# Designing a minibinder for a DUF6036 domain-containing protein

The target is a DUF6036 domain-containing protein from Pseudomonadota.

Target sequence: MKLVELCMKLNEHKVSYAIVGGHAVALHGAIRGTVDFDFIIKWTKANLLRAERALNDLGLVPRQPITAEDLFSYKDEYERNKNLKAWNFVNLKNPLEQVDLVIIWDLAGMKAETIKIQGISIRILSIDDLIRTKEGTGRQQDIEDVKALTRISHQNLLKNG

Starting binder sequence: DEGSPASKARRDLLENHAVIIAAALKNMAAKGKGKKGKEYTKDELVEIRSLLTDDPKEIDKTADLALELLKQ

All structures and binding outcomes here come from computation, not from experiments.

## The binder's first helix and its surroundings

Q: What happens when the binder's first helix takes Leu13 to Ser and Met28 to Asn?

A: The modelled interface holds about level, so the starting design stays. Ser13 gives up leucine's contact with target Val35, Asn28 trades packing against target Gly29 for a brush with Asn156, and binder Asn27 loses its hydrogen bond to the target's Leu27 backbone. These contacts seem dispensable here.

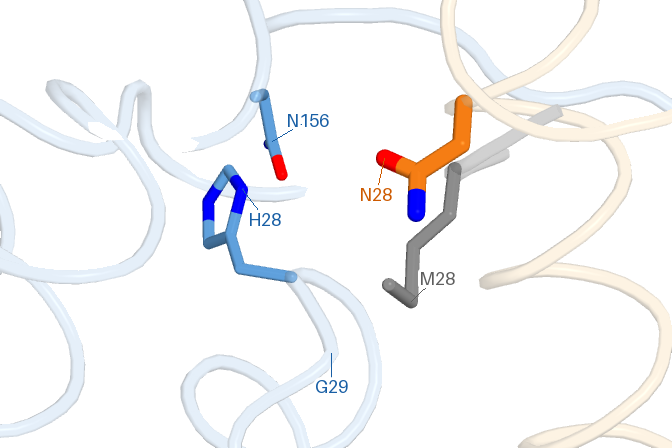
Met28 to Asn, with the old side chain gray, the new one orange, and target His28, Gly29 and Asn156 blue. Dashes in these pictures mark polar contacts in a single prediction; the text goes by what most predictions agree on, which may be fewer bonds.

Q: How do Asn16 to Met and Ala24 to Leu fare in the same helix?

A: This variant is expected to be a far weaker binder, and it cannot be placed reliably on the target. Methionine lacks the amide of Asn16, which hydrogen-bonds to the backbone of target Met1 and Leu3. Leucine may be too large where Ala24 meets target Leu27 and Ile31. Either could be responsible.

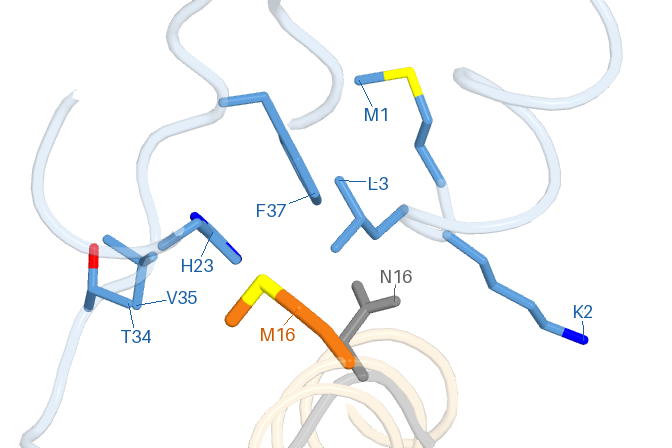
Asn16 to Met, overlaid on the earlier pose near target Met1, Lys2 and Leu3.

Q: What about Ala6 to Phe and Gln72 to Phe, at opposite ends of the binder's chain?

A: Predicted affinity hardly moves, and neither is kept. Phe6 turns a glancing contact with target Leu96 into fuller packing, while Phe72 loses a faint touch on target Gln118. Added hydrophobic contact does not guarantee a gain.

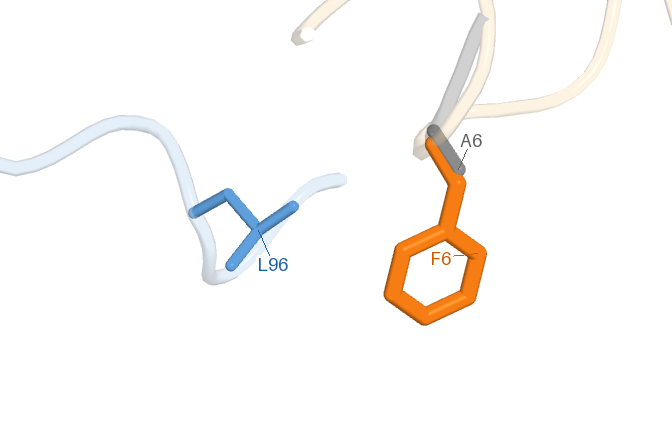
Ala6 to Phe beside target Leu96.

Q: What comes of pairing Asp12 to Leu with Ala24 to Leu?

A: The modelled interface deteriorates sharply, leaving no trustworthy pose. Leu12 removes a negative charge near target Glu97, but also the side chain that hydrogen-bonds to the target's Met1 backbone. Leu24 is again a suspect, though it is not tested alone.

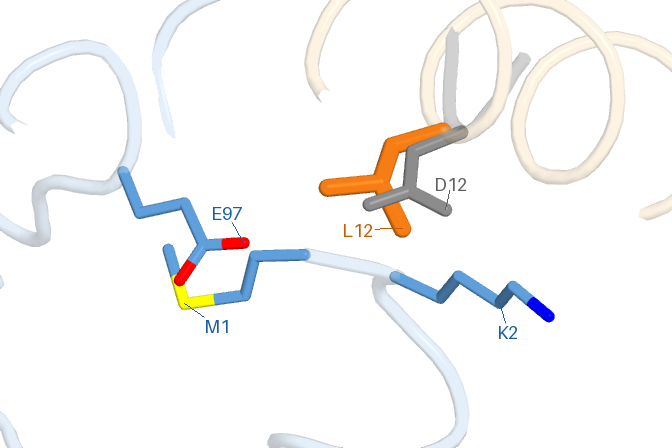
Asp12 to Leu, overlaid on the earlier pose near target Met1, Lys2 and Glu97.

Q: How does the binder respond to Ser4 to Asp, Pro5 to Asp, Lys8 to Asp and Ala24 to Phe?

A: The set is expected to reduce affinity greatly, and the binder's placement becomes uncertain. In the starting design, Pro5 rests on target Asn94 and Lys8 forms a salt bridge with target Glu97. The aspartates may repel that glutamate, and Phe24 may crowd the space alanine fits.

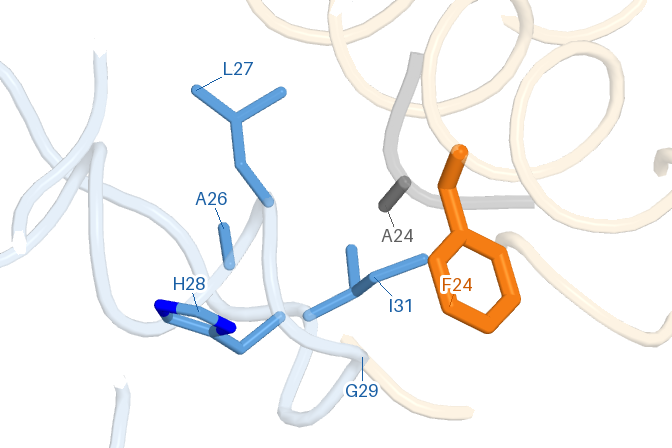
Ala24 to Phe with target Ala26, Leu27, His28, Gly29 and Ile31.

## Around the target's Gly29 to Val35 loop

Q: What follows from Ser7 to Gly in the first helix and Leu51 to Lys in the second?

A: The variant is expected to bind about as well as before, and is set aside. Position 7 has no lasting target contact either way. Lys51 reaches target Ile31, Arg32 and Gly33 but only grazes them, apparently too lightly to matter.

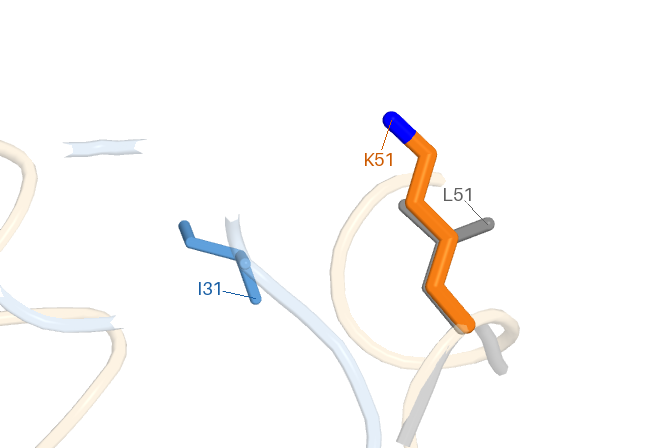
Leu51 to Lys near target Ile31.

Q: And if Leu51 to Lys comes with Lys8 to Ala, Met28 to Asn and Thr62 to Gly?

A: The modelled interface deteriorates. Ala8 cannot form the salt bridge to target Glu97, Asn28 only skims target His28 and Gly29, and binder Pro5 and Asn27 lose contacts too. Since Asn28 and Lys51 each appear in a neutral trial, suspicion falls on the lost bridge or on Gly62, which could loosen the third helix.

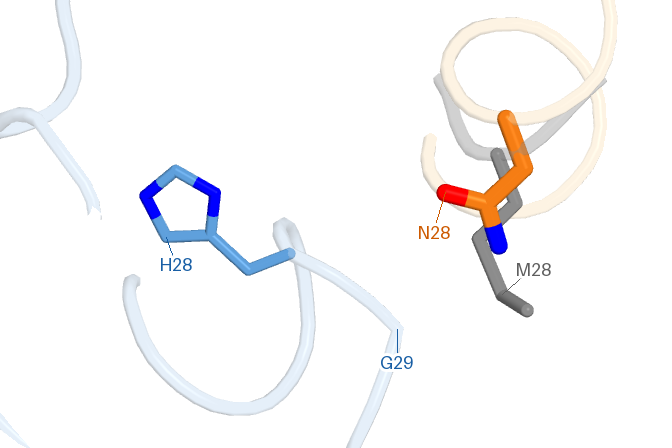
Met28 to Asn beside target His28 and Gly29.

Q: What do Ala24 to Gly and Leu51 to Gln do together?

A: The modelled interface improves, making this the best design so far. Where alanine presses on target Leu27 and Ile31, Gly24 lies lightly along Ala26 to Gly29. Glycine usually costs a helix some stability, but shedding the methyl group may let this one settle closer. Gln51 adds faint contact with target Arg32 to Thr34 and may share the credit.

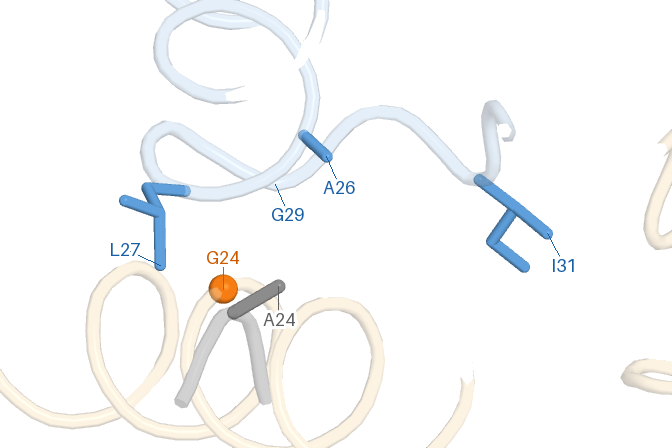
Ala24 to Gly facing target Ala26, Leu27, Gly29 and Ile31.

## Along the first helix and into the binder's loop

Q: With Gly24 and Gln51 carried forward, what is the effect of Asp12 to Tyr and Gly32 to Gln?

A: A much weaker binder is expected. Tyr12 replaces aspartate's salt bridge to target Lys2 with a hydrogen bond to target Glu5, and Gln32, in the loop, bonds to target Asn156. Meanwhile binder Asn16 and Lys33 lose hydrogen bonds to target His23 and Ile152, respectively. The new bonds apparently fail to cover the losses.

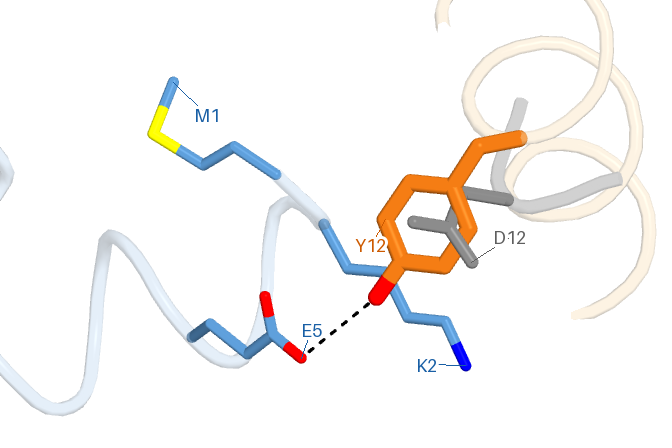
Asp12 to Tyr among target Met1, Lys2 and Glu5.

Q: How do His17 to Thr, Met28 to Phe, Gly32 to Leu and Lys33 to Met play out?

A: They are expected to reduce affinity. Phe28 and Leu32 lean on the target helix running from Ile152 to Lys159, but Thr17 loses a hydrogen bond to the target backbone at Thr34, as does Met33 at Ile152 and Ser153. The pose also shifts, making blame hard to assign.

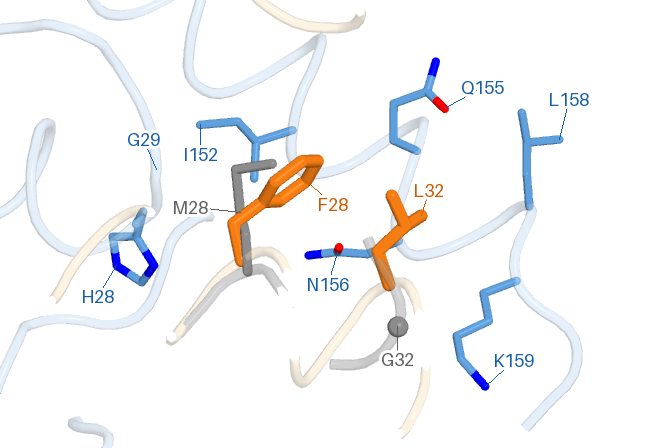
Met28 to Phe and Gly32 to Leu near target Gly29, Ile152, Gln155 and Lys159.

Q: Where do His17 to Val and Ala23 to Phe lead?

A: The modelled interface deteriorates badly. Phe23 keeps alanine's contact with target Ile117 and adds Gln118, while nonpolar Val17 loses the hydrogen bond to target Thr34. That recurring loss suggests His17 matters, though the contacts do not fully explain so large a drop.

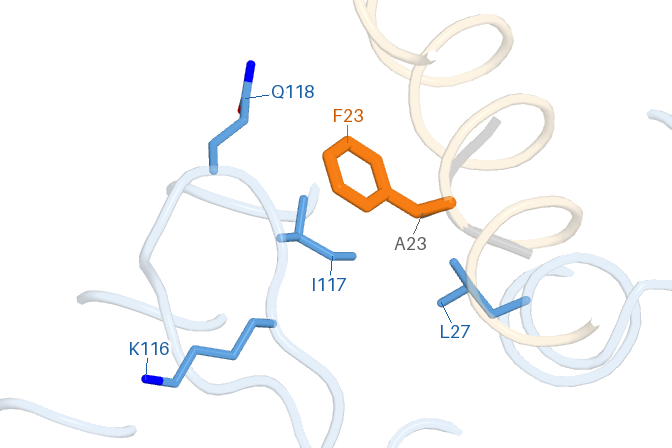
Ala23 to Phe against target Ile117 and Gln118.

Q: What about Glu15 to Tyr and Ile21 to Phe, with Glu44 to Asp and Glu47 to Ala in the second helix?

A: This is expected to be a stronger binder, and it becomes the best design so far. Tyr15 gives up a salt bridge with target Lys2 but still lies against it and gains a hydrogen bond to target Gln118. A ring tipped with a hydroxyl suits that double role. The other mutated residues make no consistent target contact, so Tyr15 is a plausible but unproven cause.

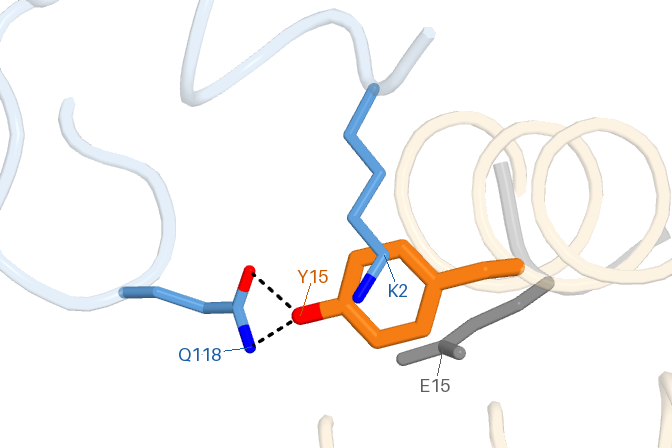
Glu15 to Tyr with target Lys2 and Gln118.

## The target's C-terminal helix and the Glu97 patch

Q: Building on that design, what do Lys33 to Leu and Arg49 to Met change?

A: They are expected to enhance affinity, and both join the best design so far. Leu33 exchanges lysine's hydrogen bond to the target's Gln155 backbone for packing along Gln155, Asn156 and Lys159, whose side-chain carbons can accommodate a nonpolar neighbour. Met49 stays off the interface, while binder Phe21 now meets target Ala26 and Ile31. The gain may therefore be spread over several sites.

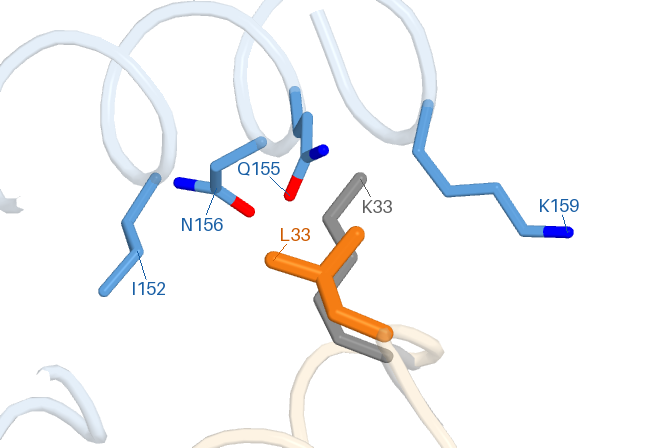
Lys33 to Leu alongside target Ile152, Gln155, Asn156 and Lys159.

Q: What results from Pro5 to Ala and Met28 to Asn, plus Asp60 to Glu and Leu65 to Lys in the third helix?

A: The modelled interface deteriorates. Ala5 still touches target Asn94 but loses a backbone hydrogen bond to it, and the shorter, polar Asn28 loosens contact with target Gly29 and Ile152. Binder Lys31 and Leu33 also lose contacts, suggesting a looser fit nearby. Positions 60 and 65 do not engage the target, though they could affect the fold.

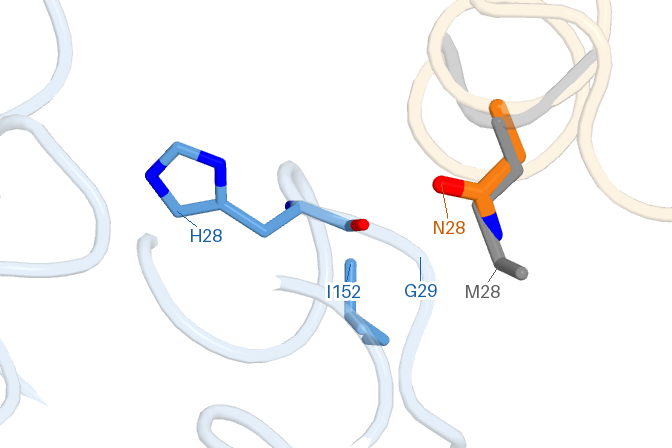
Met28 to Asn near target His28, Gly29 and Ile152.

Q: How does a trial of Lys8 to Leu and Leu33 to Arg turn out?

A: The result is expected to be a weaker binder. Arg33 hydrogen-bonds to the target's Ile152 backbone but no longer lies against Asn156 and Lys159. Uncharged Leu8 forfeits the salt bridge to target Glu97, and binder Phe21 slips off target Ala26 and Ile31. Either mutation could account for the decline.

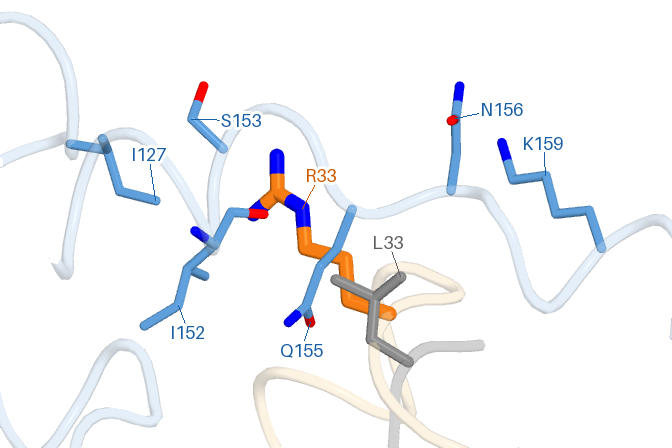
Leu33 to Arg with target Ile152, Gln155, Asn156 and Lys159.

Q: What if Lys8 to Ala, Met28 to Asn, Leu33 to Tyr and Ile48 to Tyr arrive together?

A: They are expected to reduce affinity steeply. The bridge to target Glu97 disappears again, Asn28 makes only slight contact, and Tyr33 retains just target Gln155 from leucine's partners. Tyr48, like isoleucine, rests on target Ile31. Losses at both ends of the first helix probably add up.

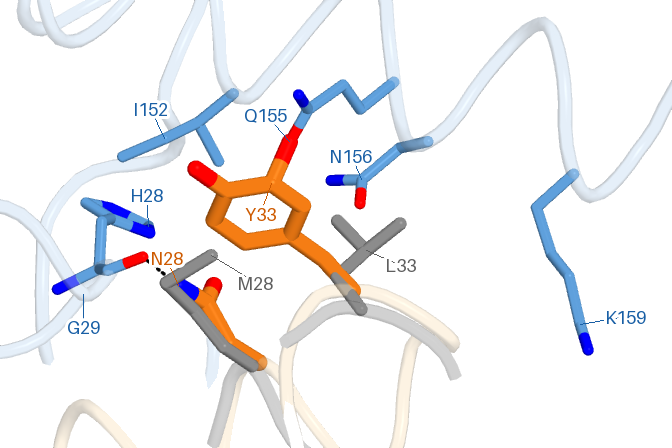
Leu33 to Tyr and Met28 to Asn near target Gly29, Ile152, Gln155 and Lys159.

## The target's His23 to Gly29 surface

Q: What happens with Ile20 to Tyr and Gly24 to Phe in the binder's first helix?

A: The modelled interface deteriorates severely. Tyr20 adds a hydrogen bond to target His23, and Phe24 contacts target His28, Gly29 and Leu158, but the binder adopts a different pose. The rings may be too bulky for the earlier arrangement, consistent with every trial that enlarges position 24.

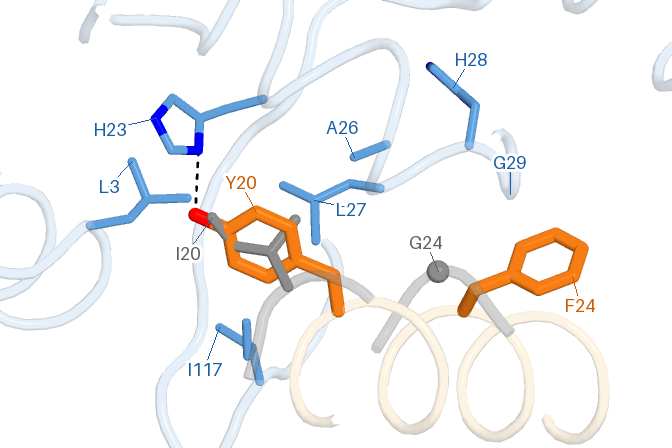
Ile20 to Tyr and Gly24 to Phe with target His23, Leu27, His28 and Gly29.

Q: How do Ile20 to Val and Leu33 to Glu compare with the best design so far?

A: The pair is expected to reduce affinity. The smaller Val20 keeps target His23, Ala26 and Leu27 but no longer reaches Leu3, and charged Glu33 lies against only target Gln155. Thinner packing at either site could explain the result.

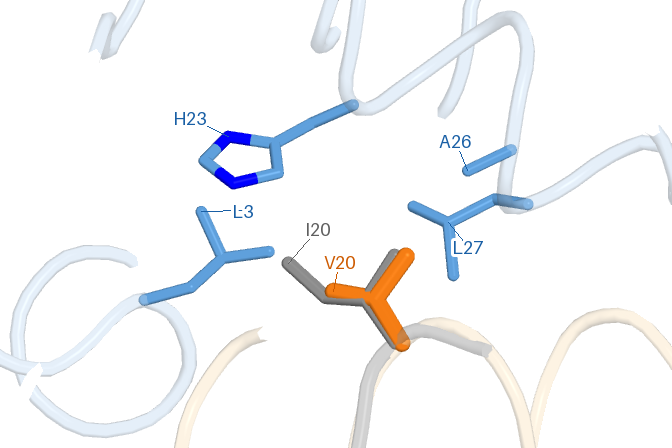
Ile20 to Val among target Leu3, His23, Ala26 and Leu27.

## The whole interface

The best design overall combines Glu15 to Tyr, Ile21 to Phe, Ala24 to Gly, Lys33 to Leu, Glu44 to Asp, Glu47 to Ala, Arg49 to Met and Leu51 to Gln. Its interface is modelled with confidence, and it is expected to be a far stronger binder than the starting design.

Final binder sequence: DEGSPASKARRDLLYNHAVIFAAGLKNMAAKGLGKKGKEYTKDDLVAIMSQLTDDPKEIDKTADLALELLKQ

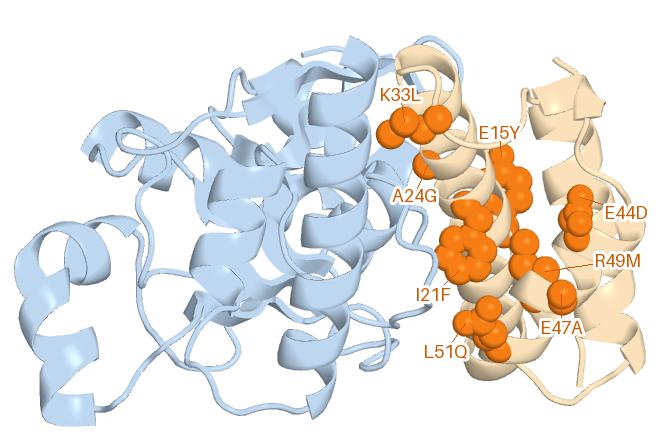
The final complex, with the target pale blue, the binder pale orange and side chains that differ from the start as orange spheres.

The predictions favor a binder whose first helix carries most of the interface, although mutations always come in groups here, so each position's preference is an inference. The favored polar anchors are a positive Lys8 for target Glu97, Asp12 and Asn16 for the target's N-terminal backbone, Tyr15 for target Lys2 and Gln118, and His17 for the target's Thr34 backbone.

Further along, the predictions favor nonpolar side chains of fitting size: Ile20 against target Leu3, His23, Ala26 and Leu27, Phe21 and Ile48 against target Ile31, Met28 against target Gly29 and Ile152, and Leu33 along the target's C-terminal helix. Position 24 does best when tiny, as glycine.

They argue against removing the charge at binder position 8, giving up the polar contacts of Asp12, Asn16 or His17, and putting a charged residue in place of Leu33. Above all, they disfavor bulk at position 24, where every variant carrying leucine or phenylalanine is expected to bind far more weakly.